Mutating an antibody against a bacterial lipoyl-binding domain

The target is a bacterial lipoyl-binding domain-containing protein: MAFEFKLPDLGEGLEEGEIVQWLVKEGDAVTEDQPMVKVLTDKAEVEIPSPKAGTITKLHAADGDKVKVGATLVEIDEA

The starting antibody Fv, numbered sequentially along each chain: VH: EVQLVESGGGLVQPGGSLRLSCAASGFPIYEAVIHWVRQAPGKGLEWIGEILPIVGESNVHEKFKDRFTISVDKAKNSAYLQMNSLRAEDTAVYYCTRPPYITEIEEIKSVWGQGTLVTVSS VL: DIQLTQSPSSLSASVGDRVTITCRASESISLKGKNFLQWYQQKPGKAPKLLIYAGSNLQSGVPSRFSGSGSGTDFTLTISSLQPEDFATYYCQQYLRRLTFGQGTKLEIK

All structures and binding effects here come from computed models of the complex, not from measurements.

1. Heavy Leu52Ser with light Arg98Ile gives a far poorer predicted binder than the starting baseline. Heavy Leu52 originally rests against target Leu10, and light Arg98 makes a backbone hydrogen bond to target Glu12. Serine may leave that hydrophobic target side chain uncovered, but the mutant cannot be placed reliably, and neither mutation can be singled out.

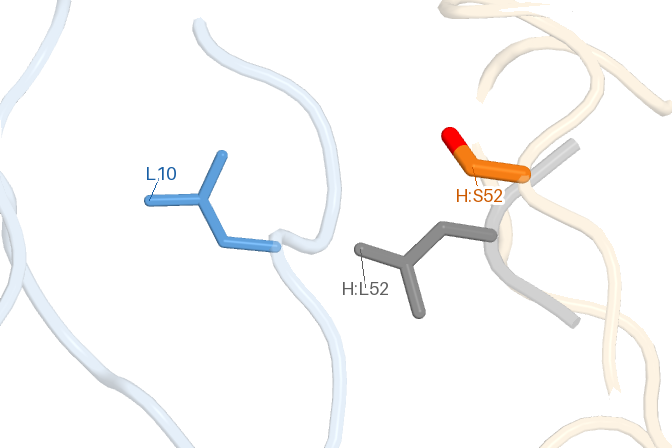
Heavy Leu52Ser beside target Leu10, with the old side chain gray, the new one orange and the target blue. Each close-up shows one of several predicted models, with close polar atoms joined by dashes; the text counts only contacts that most of the models share.

2. Heavy Val33Gly and light Tyr95Phe are predicted to weaken binding greatly. In the baseline, the valine meets target Asp9, and the tyrosine lies against target Glu12 and Gly13. Glycine could leave a gap and loosen the first heavy-chain loop, though there is no dependable model of the complex to check. The baseline stays.

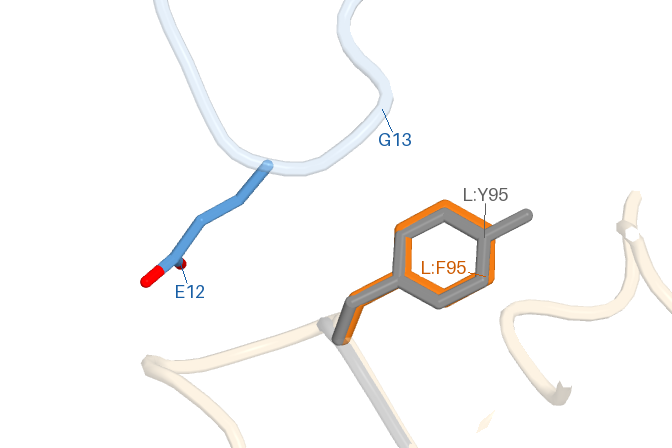
Light Tyr95Phe, overlaid on the earlier design's pose, with target Glu12 and Gly13.

3. For heavy Val55Phe with light Arg98Tyr, the predicted effect is strongly positive. Heavy Val55 only grazes target Val46, Glu47 and Pro49, whereas phenylalanine settles against Leu10, Val46, Ile48 and Pro49. Heavy Ile54 also gains target Pro51, and heavy Lys74 adds a salt bridge to target Glu32. Light Tyr98 loses the hydrogen bond and finds no lasting partner, while light Tyr95 eases off target Gly13. Filling the hydrophobic patch is the likeliest explanation, although the mutations are not tested separately. Both enter the baseline.

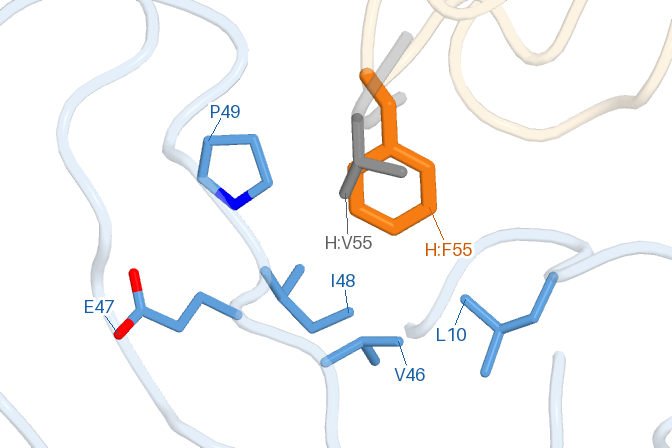
Heavy Val55Phe with target Leu10, Val46, Glu47, Ile48 and Pro49.

4. The mutant with heavy Tyr30Phe and heavy Phe55Pro is a much poorer predicted binder and is dropped. Heavy Phe30 keeps target Phe5 and Pro51 and adds Phe3, but heavy Pro55 lets go of the hydrophobic patch. Although heavy Pro53 picks up target Pro8, heavy Leu52 loses target Leu10, and heavy Ile54 loses target Phe5 and Pro51. This suggests that replacing the ring with proline unsettles the second heavy-chain loop.

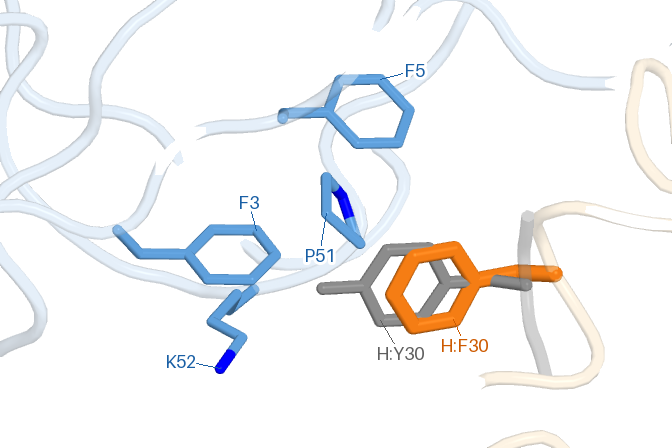
Heavy Tyr30Phe with target Phe3, Phe5, Pro51 and Lys52.

5. Light Tyr95Asp leaves predicted binding about the same. The tyrosine now only brushes target Gly13, and aspartate is similarly loose against target Glu12 and Gly13. Tolerance of such different size and charge suggests that this position contributes little. The baseline keeps tyrosine.

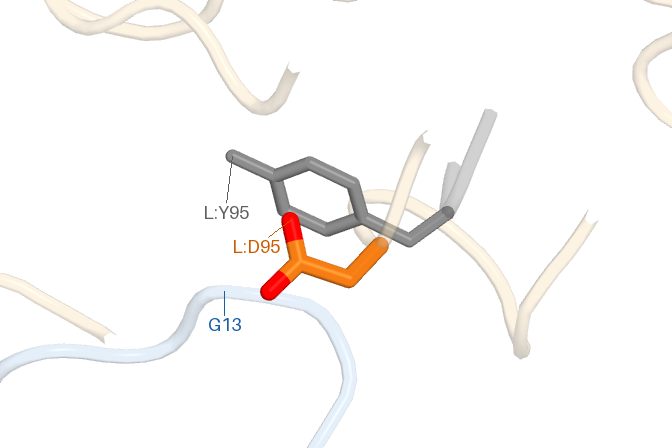
Light Tyr95Asp beside target Gly13.

6. With light Lys34Arg and light Tyr95Phe, the predicted effect is neutral, and neither is kept. Arginine preserves the salt bridge to target Glu15, lies against that residue and hydrogen bonds to the backbone of target Gly13. Light Phe95 also meets that glycine, and heavy Thr103 and Ile105 reach target Lys68. Extra contacts, then, need not improve a design. The result also hints that heavy Val33Gly was the costly part of mutant 2, though the background differs.

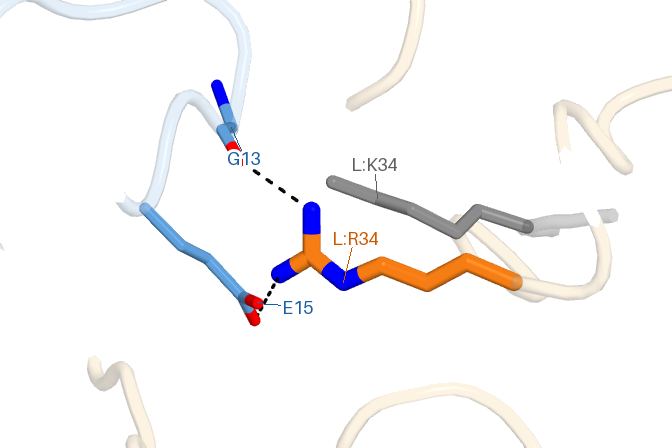
Light Lys34Arg with target Gly13 and Glu15.

7. Heavy Ile54Val plus heavy Tyr101Glu is predicted to weaken binding, so the baseline stands. The shorter valine holds target Pro8 and Pro49 but gives up Phe5 and Pro51. Glutamate keeps tyrosine's contact with target Val69 while bringing negative charge near target Asp9 and Glu15. Reduced packing and repulsion could both contribute, despite a new contact between heavy Ile105 and target Lys68.

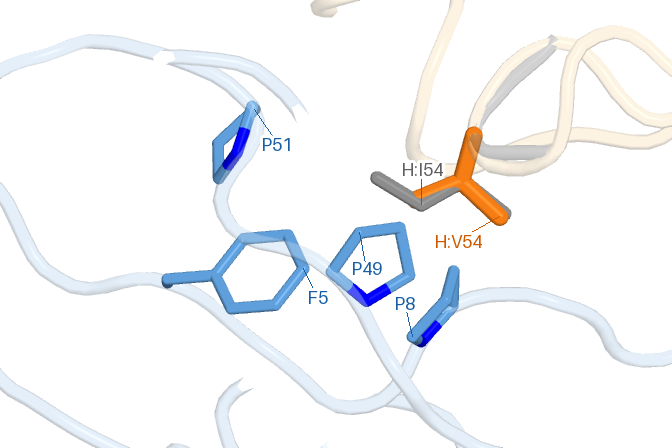
Heavy Ile54Val with target Phe5, Pro8, Pro49 and Pro51.

8. Pairing heavy Ile54Val with light Leu96Trp yields a poorer predicted binder, which is set aside. Light Leu96 hardly reaches target Lys43, whereas tryptophan makes a backbone hydrogen bond to it. Valine retains target Phe5 this time but again loses Pro51. That shared loss suggests isoleucine's extra carbon matters, although valine is never tested alone.

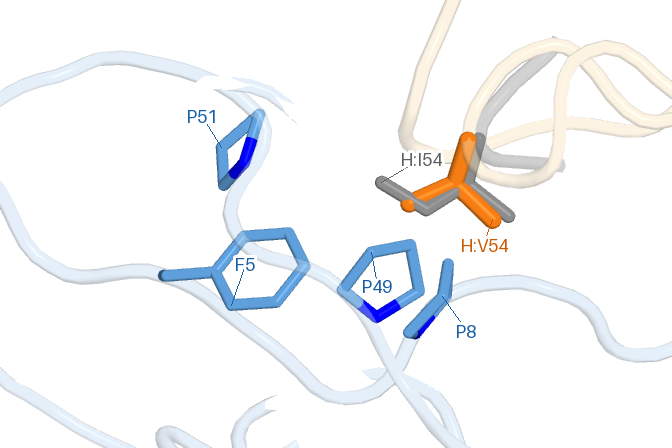
Heavy Ile54Val among target Phe5, Pro8, Pro49 and Pro51.

9. Heavy Tyr30Ile has a strongly negative predicted effect, and tyrosine stays. Both side chains touch target Phe5 and Pro51. Elsewhere, heavy Lys74 loses its salt bridge to target Glu32, while light Tyr95 and Leu96 gain contacts with target Gly13 and Lys43, respectively. These shifts do not readily explain so large a drop. A flat ring may fit the target's phenylalanine and proline better than a branched chain does.

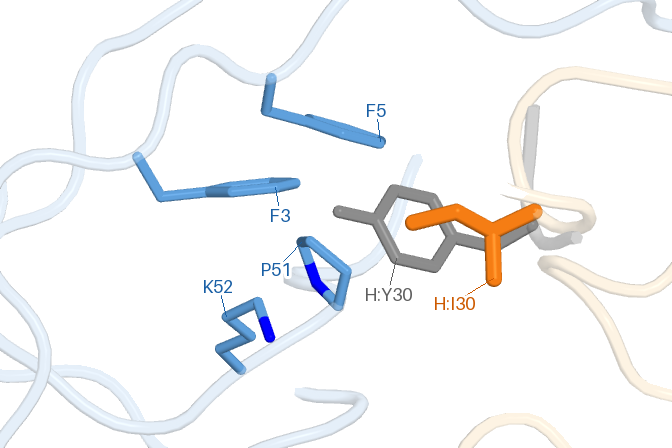
Heavy Tyr30Ile with target Phe3, Phe5, Pro51 and Lys52.

10. Together, heavy Leu52Val and heavy Ile105Pro are predicted to weaken binding and are discarded. Leucine sits against target Leu10, while valine only skims Asp9 and Leu10. Neither residue at heavy position 105 touches the target consistently. Lost hydrophobic reach is a plausible cause, though proline could also constrain the third heavy-chain loop.

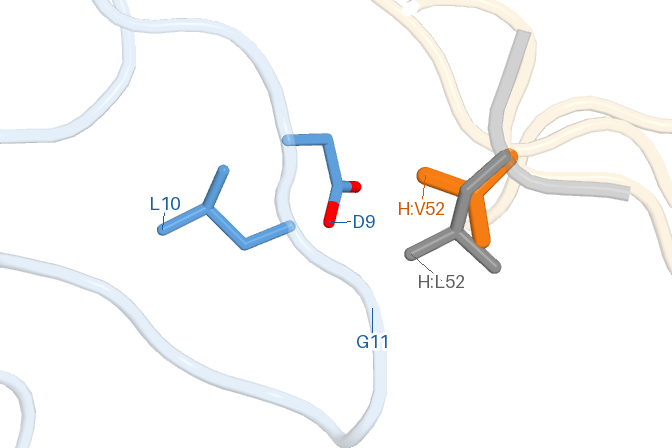
Heavy Leu52Val with target Asp9, Leu10 and Gly11.

11. Heavy Pro99Asn with light Arg97Ser makes a better predicted binder, which becomes the baseline. The contacts do not explain why. Proline has only a glancing contact with target Asp9, and asparagine has no persistent partner, nor does either residue at light position 97. An indirect effect on loop shape is possible.

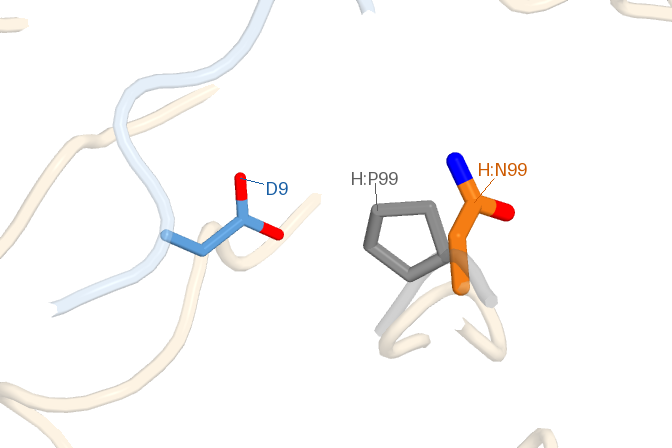
Heavy Pro99Asn beside target Asp9.

12. Heavy Val33Leu is predicted to strengthen binding and joins the baseline. Leucine leans on target Asp9 as valine does, but new contacts appear elsewhere. Heavy Asn99 now hydrogen bonds to that aspartate, heavy Thr103 meets target Glu15, and heavy Lys74 meets target Pro51. The longer side chain may subtly improve how the antibody is seated.

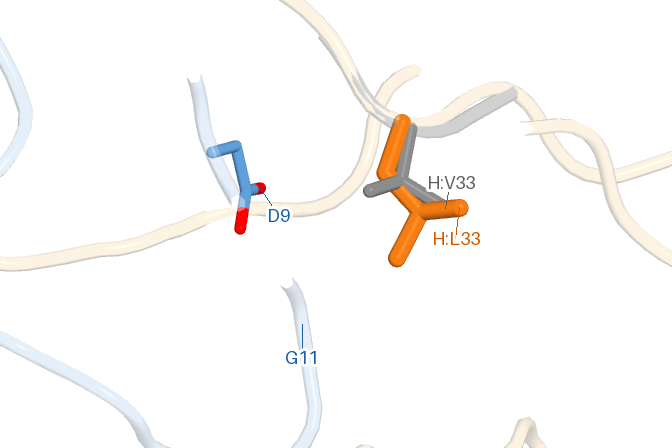
Heavy Val33Leu with target Asp9 and Gly11.

13. For heavy Ile54Ala with heavy Asn99Asp, the predicted effect is sharply negative, leaving the baseline unchanged. No trustworthy bound arrangement emerges, so only the old contacts offer clues. Alanine probably cannot span target Phe5, Pro8, Pro49 and Pro51 as isoleucine does. Aspartate would replace a hydrogen bond donor to target Asp9 with a repelling charge.

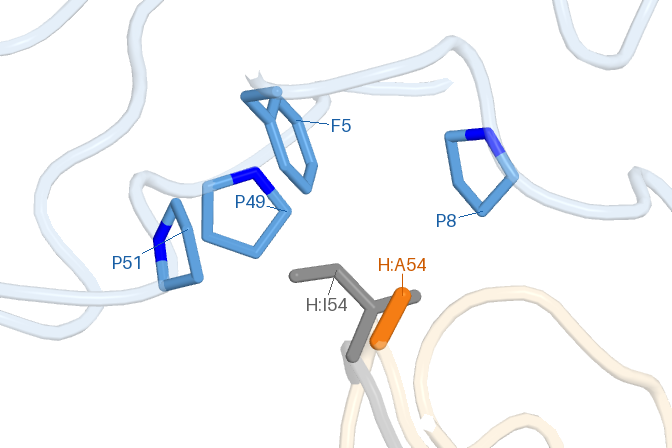
Heavy Ile54Ala with target Phe5, Pro8, Pro49 and Pro51.

14. Heavy Glu31Asp and heavy Glu104Met produce a far poorer predicted binder, and neither carries forward. Heavy Glu31 lies along target Lys6 and shares a backbone-to-backbone hydrogen bond with target Asp9, while heavy Glu104 forms a salt bridge with target Lys68. The mutant's placement is uncertain, but methionine cannot supply that charge, and the shorter aspartate may fit less well.

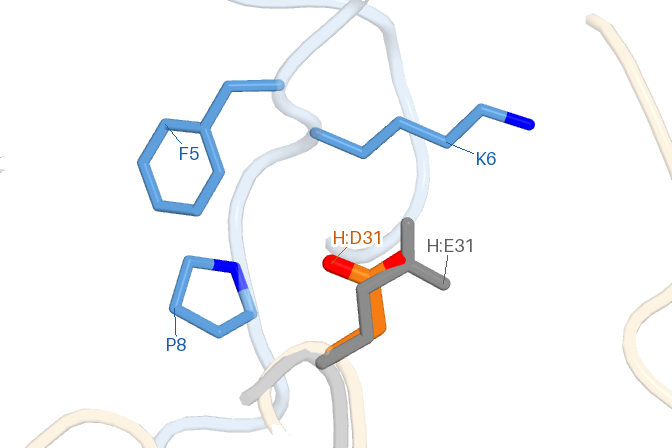
Heavy Glu31Asp with target Phe5, Lys6 and Pro8.

15. Light Phe36Leu is predicted to weaken binding and is not adopted. Phenylalanine covers target Gly13, which leucine scarcely reaches, and heavy Lys74 also slips off target Pro51. Glycine leaves its backbone exposed, and a broad ring probably suits that surface better.

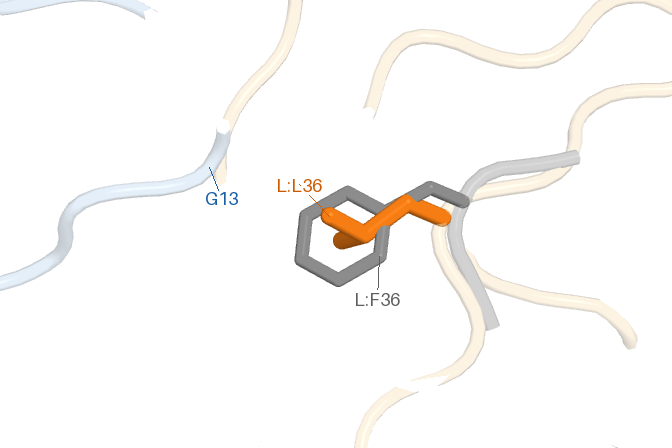
Light Phe36Leu beside target Gly13.

The best design is mutant 12, a far better predicted binder than the start, with a confidently modelled interface. It carries heavy Val33Leu, Val55Phe and Pro99Asn, plus light Arg97Ser and Arg98Tyr.

Its sequence is: VH: EVQLVESGGGLVQPGGSLRLSCAASGFPIYEALIHWVRQAPGKGLEWIGEILPIFGESNVHEKFKDRFTISVDKAKNSAYLQMNSLRAEDTAVYYCTRNPYITEIEEIKSVWGQGTLVTVSS VL: DIQLTQSPSSLSASVGDRVTITCRASESISLKGKNFLQWYQQKPGKAPKLLIYAGSNLQSGVPSRFSGSGSGTDFTLTISSLQPEDFATYYCQQYLSYLTFGQGTKLEIK

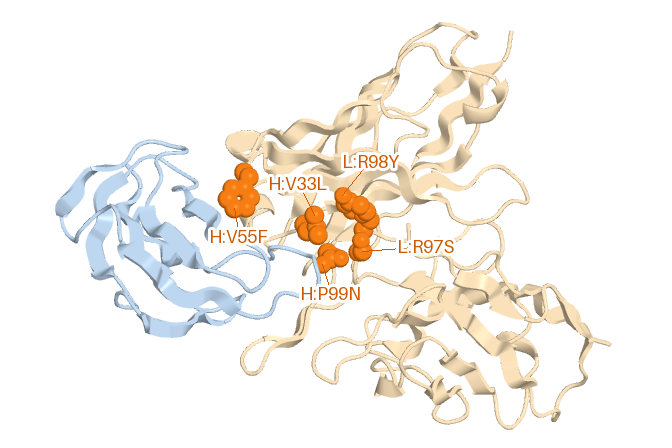
The final complex, with the target pale blue, the antibody pale orange and side chains that differ from the start as orange spheres.

Against this target, the predictions favor generous hydrophobic coverage of its Phe5, Pro8, Leu10, Ile48, Pro49 and Pro51. On the heavy chain, that means aromatic rings at 30 and 55, leucine at 52 and isoleucine at 54. Around target Asp9, they favor heavy Leu33, a neutral hydrogen bond donor in heavy Asn99 and the backbone bond from heavy Glu31. Over target Gly13, they prefer the ring of light Phe36.

Complementary charges complete the modelled interface, although their individual value is untested. Heavy Lys74 pairs with target Glu32 and Asp33, heavy Glu104 and Glu106 with target Lys68 and Lys6, and light Lys32 and Lys34 with target Asp42 and Glu15. Light position 95 appears tolerant. The predictions argue against shrinking the hydrophobic side chains, trading the key rings for branched chains or proline, removing the acid facing target Lys68, and adding negative charge beside target Asp9 or Glu15.